Designing a minibinder against an ASCH domain-containing protein

Target sequence: MSAHAIFDLAPLGSIVSWSDATPQPPERHKKKLSAWKTRNSQGRLIRKHGERTTGSYVARPDFTIHEGDFGGNGTIIVRIHRTFSVDSELIFNVLERPRTGSVRIFDRAGEYAELVHLAEDREAAEAWLKRHGYPNAVLDEVTANEVAADVIEGRAAA

Starting binder: QVIRVRLFIGDYKIEVLANASVSDDEIERAAREPLRVRFGLDDREVELILRELRERRRRTLHARRR

Predicted complex (target, then binder):
């Protein structure tokens, strides 16, 4: 799939991969492998930003993928994100979509909200929030209607 | 109160979230390995980023005490 297709079609909370279609270097080549992984990796889609105008500059739509959380016993979280323009020439795939009944947890309401967690259900989401300080969090449940609409739009073979 | 500090390395955004009561040393210990392994950074590069992280967090904490 193109980057533009990810922006248009992939729901927030999906697991998305990206690739430049080159083979993985040997693991013994640490620096080369790390550079290759910047072009060939996966993560969770956490934010989409539409086209924006700032003065005479028009920012193209983009999306952000959370590649991983590190460290922390639940009180320290190091989050690593990557942002892609819809004009990216990388090859994308949707590896997994959010399941019905899953709950998206956003750090805030509005345009600049980012998905900080995808919980199995509302009970799990509320428990997660007690352990992680997001005072402005907004919950958004993945409904059966949302999932059914995705199947109808031909996303089953992604 | 969770304090969020944002840093950028190339095309990556790194967010460090920790309760205001957590010490700088604990945060640096938690962040060191992800920085080294994920970005292939040497010890000097890691220490420079950790120093920036400490400064940004100190400014944020100071601002909130007002």
């Amino acid at each position: 799939m193109s980057a533009h297709a990810i922006f248009d079609l992939a729901p927030l909370g999906s697991i998305v991969s990206w690739s430049d279609a080159t083979p993985q270097p040997p693991e013994r080549h640490k620096k080369k492998l790390s550079a290759w992984k910047t072009r060939n990796s996966q993560g969770r889609l956490i934010r989409k930003h539409g086209e924006r105008t700032t003065g005479s500059y028009v920012a193209r739509p983009d999306f952000t993928i959370h590649e991983g959380d590190f460290g922390g016993n639940g009180t320290i979280i190091v989050r690593i994100h990557r942002t892609f323009s819809v004009d990216s020439e990388l090859i994308f795939n949707v590896l997994e979509r959010p399941r019905t009944g899953s709950v998206r947890i956003f750090d805030r309401a509005g345009e600049y909200a980012e998905l900080v967690h995808l919980a199995e259900d509302r009970e799990a989401a509320e428990a997660w929030l007690k352990r992680h300080g997001y005072p402005n969090a907004v919950l958004d449940e993945v409904t059966a209607n949302e999932v059914a609409a995705d199947v109808i739009e031909g996303r089953a073979a992604a | 109160q969770v304090i969020r500090v944002r840093l950028f390395i190339g095309d990556y955004k790194i967010e460090v979230l920790a309760n205001a009561s957590v010490s700088d040393d604990e945060i640096e210990r938690a962040a060191r390995e992800p920085l080294r392994v994920r970005f292939g950074l040497d010890d000097r590069e890691v220490e420079l980023i950790l120093r920036e992280l400490r400064e940004r967090r100190r400014r944020t904490l100071h601002a909130r005490r007002r």

All structures and outcomes here are a model's predictions, plausible but untested by experiment.

1. Problem: Binder Val2 goes to Thr and Lys13 to Arg. Is this mutant predicted to bind more tightly or loosely than the baseline, the best design so far? Solution: More tightly, so both edits stay. On strand 2, Arg13 keeps lysine's backbone pairing with target His81 and salt bridge to target Glu114, and adds a hydrogen bond to His81. Position 2 makes no steady contact either way, so arginine is the likelier contributor.

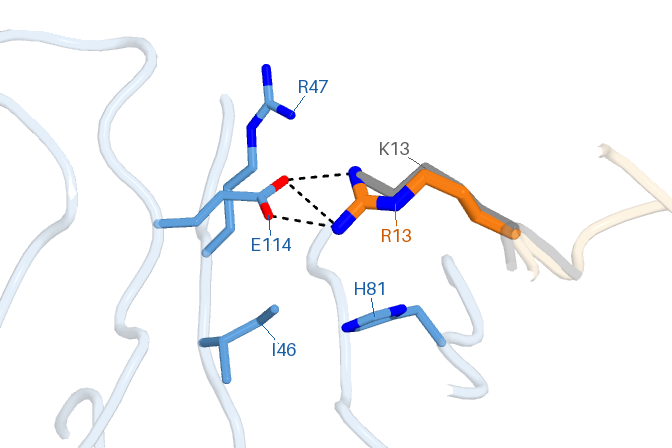
Lys13 to Arg near target Arg47, His81 and Glu114, with the old side chain gray, the new orange and the target blue. The close-ups each come from a single predicted structure, whose polar contacts are dashed; the text goes by what most predictions agree on, which may be fewer bonds.

2. Problem: Do binder Arg4 to Tyr, Pro34 to Ala and Phe39 to Leu weaken the predicted interaction? Solution: No, it tightens, and all three carry forward. Tyr4 removes a positive charge near target Arg108. In helix 1, Ala34 keeps proline's contact with target Phe70 and adds Ile80, which Leu39 touches as phenylalanine did. Less repulsion and a better helix-forming residue may both help.

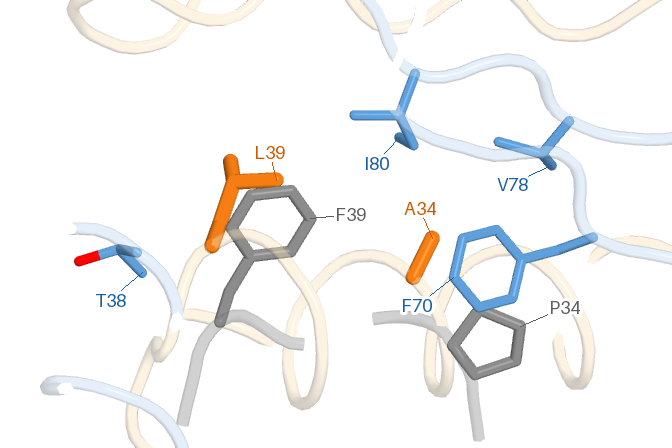
Pro34 to Ala and Phe39 to Leu beside target Phe70 and Ile80.

3. Problem: With binder Arg13 to His and Ile27 to Phe, is predicted binding stronger or weaker? Solution: Much weaker, so the baseline stands. His13 rests against target Thr83, losing the His81 pairing and Glu114 salt bridge. In helix 1, Phe27 only grazes target Ile77, which isoleucine packed against. Either loss could be responsible.

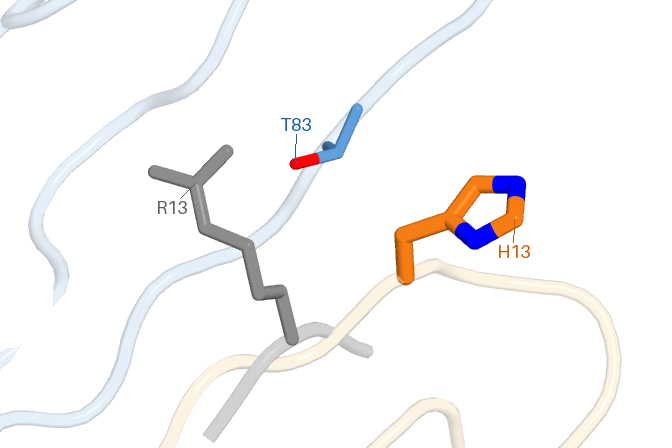
Arg13 to His near target Thr83, with the old binder laid onto the new pose.

4. Problem: Predicted gain, loss or no change from binder Ile3 to Arg and Ile27 to Leu? Solution: A large loss, and both are dropped. Position 3 gives up a faint contact with target Arg79, while Leu27 leaves target Ile77 and merely brushes Ile76. Since phenylalanine also lost this packing, position 27 may need isoleucine's branching near the backbone.

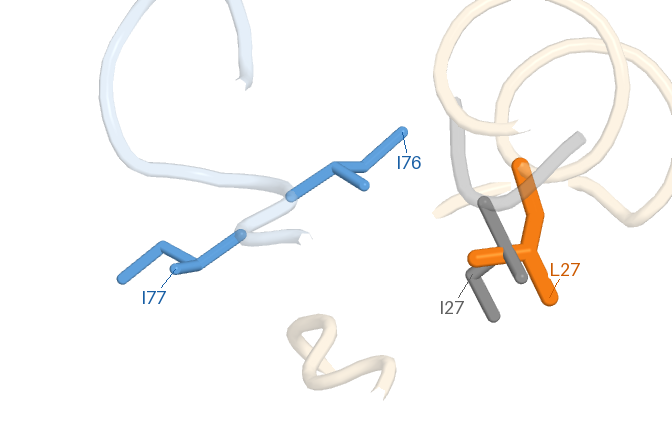
Ile27 to Leu beside target Ile76 and Ile77.

5. Problem: Do binder Arg13 to Asn and Asn19 to Gln make the modelled complex tighter or looser? Solution: Far looser, so neither is kept. Asn13 still pairs with target His81 but forms no salt bridge to Glu114, while loop residue Gln19 gains a backbone hydrogen bond with target Thr75. Together with histidine, this suggests that position 13 needs a long, positive side chain.

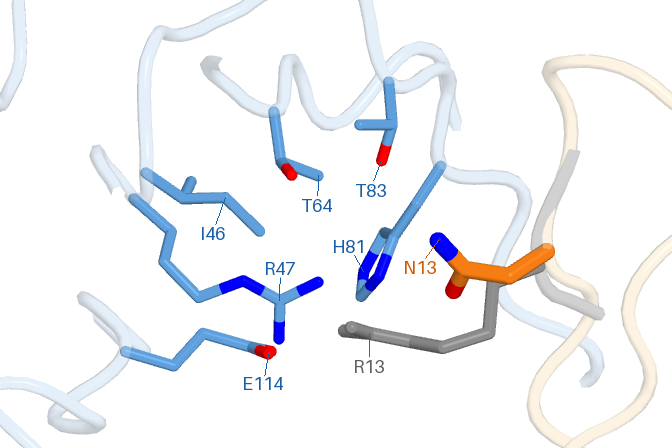
Arg13 to Asn among target Arg47, His81 and Glu114.

6. Problem: Do binder Val22 to Ile and Arg38 to Ile weaken predicted binding? Solution: No, it strengthens, giving a new baseline. Loop residue 22 stays against target Ile77. In helix 1, Ile38 gives up arginine's salt bridge to target Glu67 but still packs against Glu67, Phe70 and Ile80. This largely hydrophobic patch may suit a nonpolar side chain better.

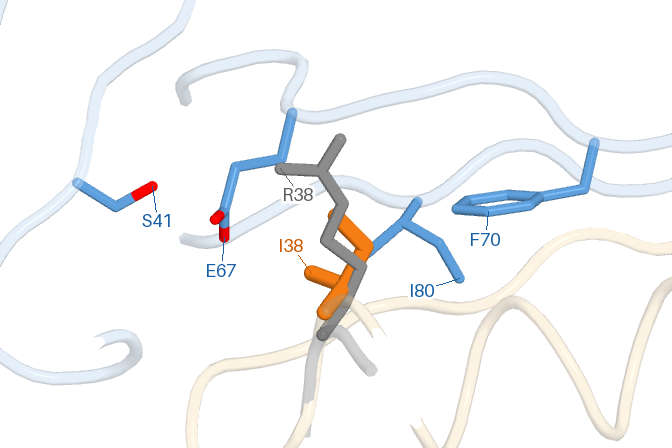
Arg38 to Ile beside target Glu67, Phe70 and Ile80.

7. Problem: Is the mutant with binder Tyr12 to Phe and Ala30 to Gly a stronger or weaker binder in the model? Solution: Far weaker, and it is discarded. Without its hydroxyl, strand residue 12 loses the hydrogen bond to target Arg82. Gly30 loses alanine's packing against target Phe70, Ile77 and Val78, and may loosen helix 1. The binder also shifts on the target.

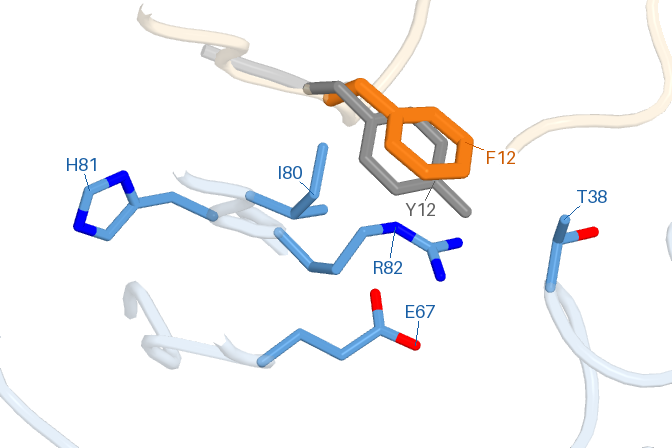
Tyr12 to Phe near target Thr38, Ile80 and Arg82.

8. Problem: Gain, loss or no change in predicted affinity from binder Asp11 to Pro and Asp25 to Ala? Solution: No change, so the baseline stays. Loop residue 11 keeps its packing against target Arg82 and backbone bond with Thr83, neither of which apparently needs a charge. Helix residue 25 has no steady contact in either form.

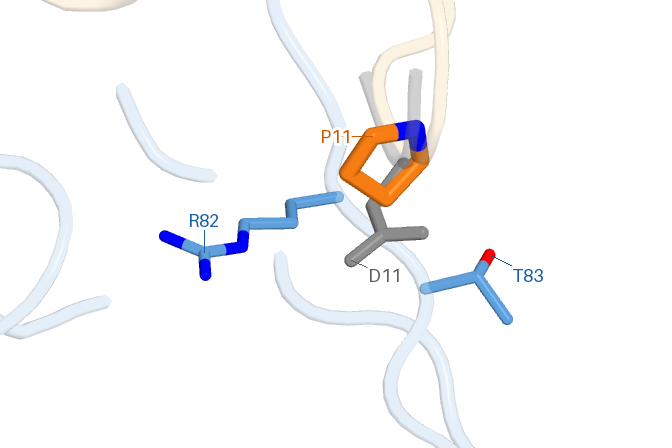
Asp11 to Pro beside target Arg82 and Thr83.

9. Problem: With binder Glu15 to Ser and Thr60 to Ala, is binding expected to be tighter or looser? Solution: Tighter, and both are adopted. Ser15 preserves the strand's backbone bond with target Arg79, and position 60 in helix 2 makes no steady contact. Elsewhere, binder Thr2 gains hydrogen bonds to target Gly133. That may contribute, though contacts at the edited positions do not explain the gain.

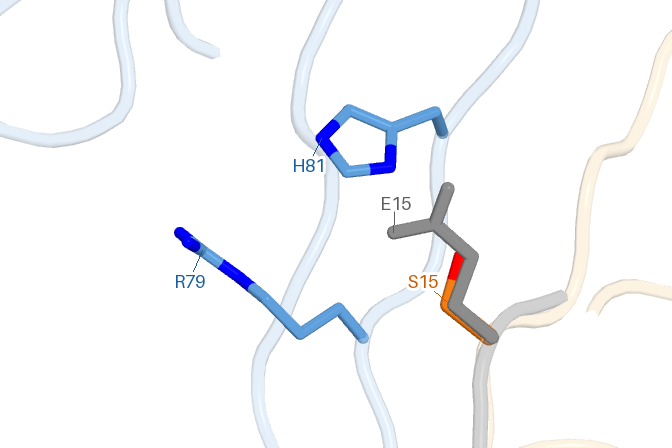
Glu15 to Ser near target Arg79 and His81.

10. Problem: Do binder Arg59 to Ala, Arg65 to Ala and Arg66 to Gln weaken the computed interaction? Solution: No, it is essentially unaffected, and the baseline is retained. These positions, in helix 2 and the tail, make no steady target contact before or after, so their charges seem dispensable.

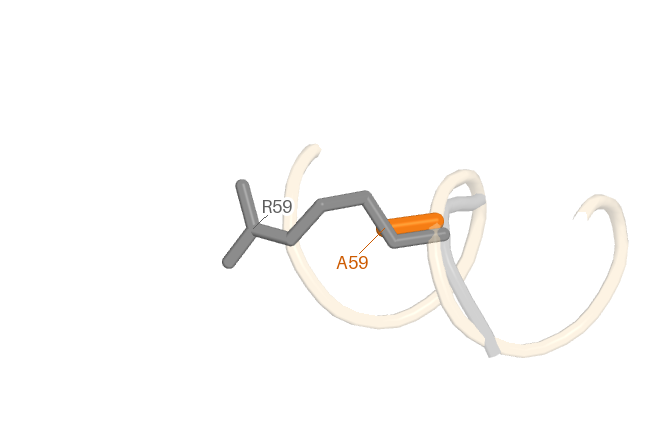
Arg59 to Ala, with no target residue close enough to draw.

11. Problem: Do binder Ile27 to Val, Arg54 to Leu and Arg64 to Leu give a stronger or weaker predicted binder? Solution: Stronger, and this becomes the baseline. Valine, branched like isoleucine, keeps the packing against target Ile77 that leucine and phenylalanine lost. Positions 54 and 64 in helix 2 remain off the interface, so the contacts leave the gain unexplained.

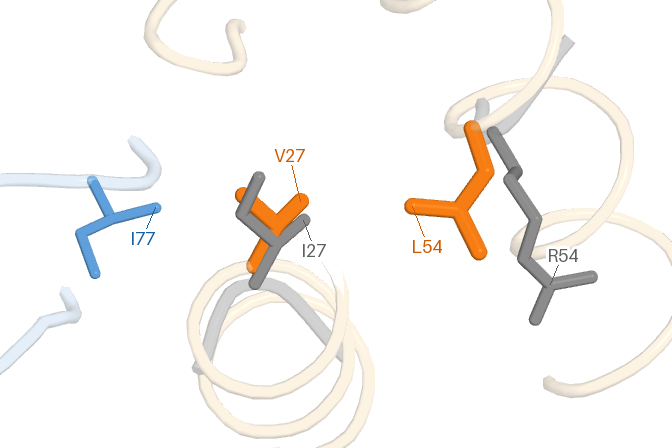
Ile27 to Val and Arg54 to Leu, with target Ile77.

12. Problem: Is a gain, a loss or no change predicted for binder Ala34 to Tyr and Ile38 to Pro? Solution: A large loss, so both are set aside. Tyr34 keeps alanine's contacts and adds a hydrogen bond to target Glu67, but Pro38 loses the packing against target Glu67, Phe70 and Ile80. Proline may distort helix 1, and tyrosine may crowd it.

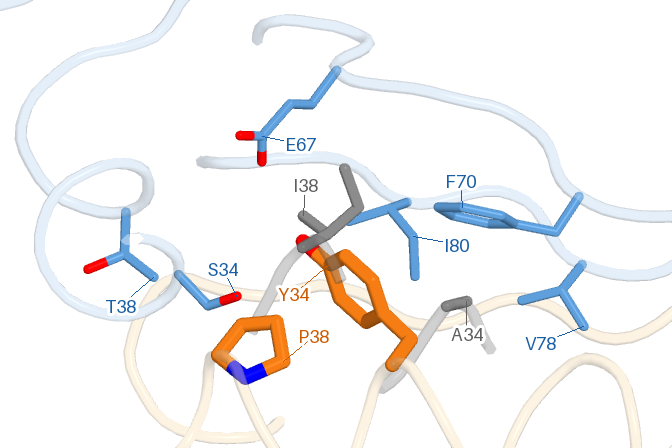
Ala34 to Tyr and Ile38 to Pro near target Glu67, Phe70 and Ile80.

13. Problem: Is predicted binding tighter or looser with binder Asp11 to Ser, Ile14 to Val and Glu26 to Asp? Solution: Neither; it roughly matches the baseline, which stays. Ser11 trades packing against target Arg82 for a hydrogen bond and keeps its backbone link to Thr83. Strand residue 14 still packs against target Ile80, and helix residue 26 still only skims target Ile77.

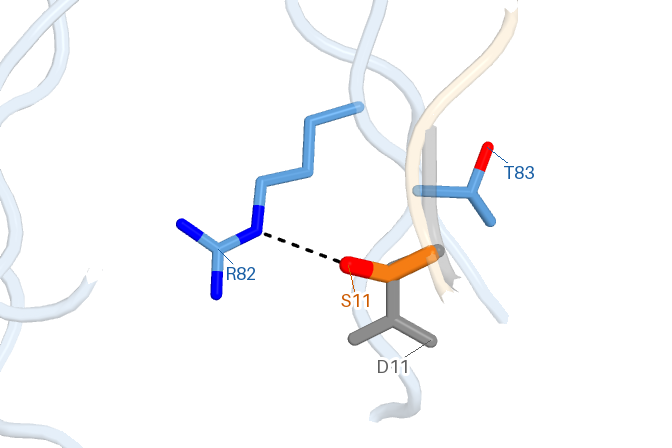
Asp11 to Ser beside target Arg82 and Thr83.

14. Problem: Do binder Leu17 to Ile, Ala30 to Leu and Leu39 to Met weaken the modelled interaction? Solution: Yes, and none is kept. Strand residue 17 keeps its backbone bond with target Ile77 but loses the packing. Leu30 holds target Phe70 while trading Ile77 for Gly71 and Ile76, and Met39 scarcely reaches target Ile80. Binder Thr2 also loses its bonds to target Gly133. Alanine may be the best fit at 30, though neither glycine nor leucine was tried alone.

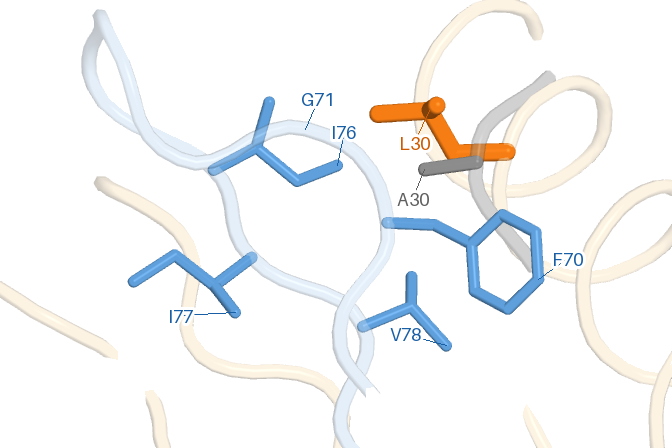
Ala30 to Leu among target Phe70, Gly71, Ile76 and Ile77.

15. Problem: Should binder Tyr12 to Leu and Ala34 to Leu give stronger or weaker binding in the model? Solution: Much weaker, so the baseline holds. Leu12 packs against target Ile80 and Arg82 but, like phenylalanine, lacks the hydrogen bond to Arg82. Leu34 exchanges target Phe70 for Val78, and binder Ile14 loses contact with target Ile80. The missing hydroxyl, extra bulk at 34, or both may be responsible.

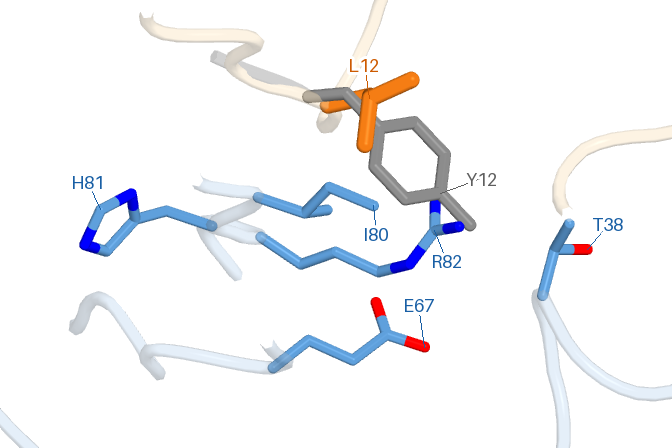
Tyr12 to Leu near target Ile80 and Arg82.

16. Problem: Predicted gain, loss or no change from binder Ile14 to Val and Val16 to Thr? Solution: No change, and neither is adopted. On strand 2, Val14 again preserves packing against target Ile80. Position 16 previously just brushed target Ile77 and Val78; threonine adds a hydrogen bond to the Ile77 backbone, with no evident net benefit.

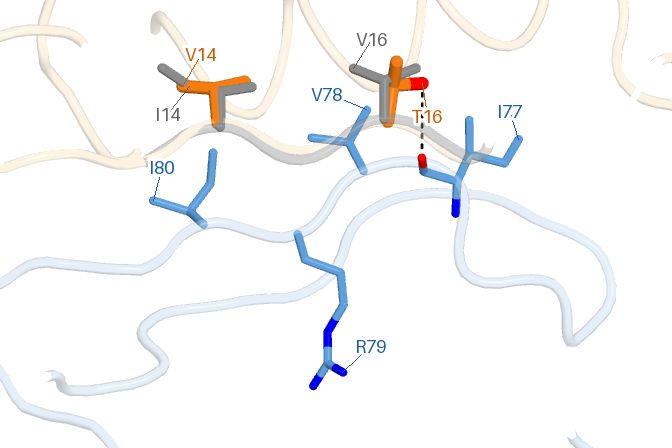
Ile14 to Val and Val16 to Thr along target Ile77 to Ile80.

The best design is mutant 11, which carries the edits from mutants 1, 2, 6 and 9 as well and is predicted to bind far better than the start.

Final binder: QTIYVRLFIGDYRISVLANASISDDEVERAAREALRVILGLDDREVELILRELLERRRRALHALRR

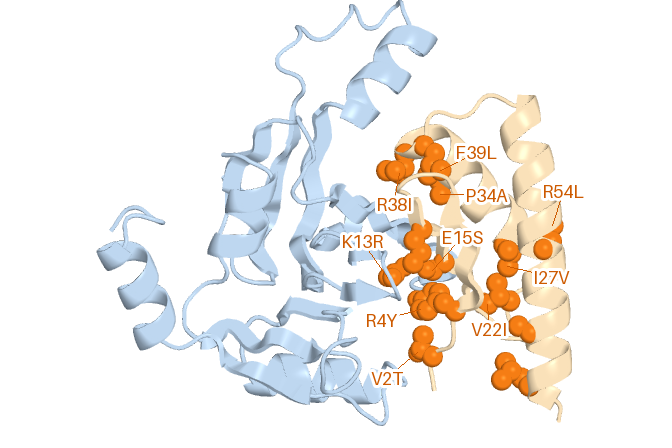
The whole final complex, target pale blue and binder pale orange, with side chains changed from the start as orange spheres.

Against this target, the predictions favor a binder whose strand and preceding loop pair, through positions 11, 13, 15 and 17, with the backbone of target Thr83, His81, Arg79 and Ile77. They favor arginine at binder position 13 to reach target Glu114, and tyrosine at 12 to hydrogen-bond with target Arg82. The hydrophobic patch of target Phe70, Ile77 and Ile80 appears best covered by binder alanines at 30 and 34, isoleucine or valine at 14, 22 and 27, isoleucine at 38, and leucine at 17 and 39. Binder position 11 and the end of helix 2 seem tolerant.

Because edits came in groups, these preferences are inferences. They argue against losing the binder's charge at 13 or hydroxyl at 12, placing leucine or phenylalanine at 27, adding bulk at 30 or 34, and putting glycine or proline where helix 1 meets the target.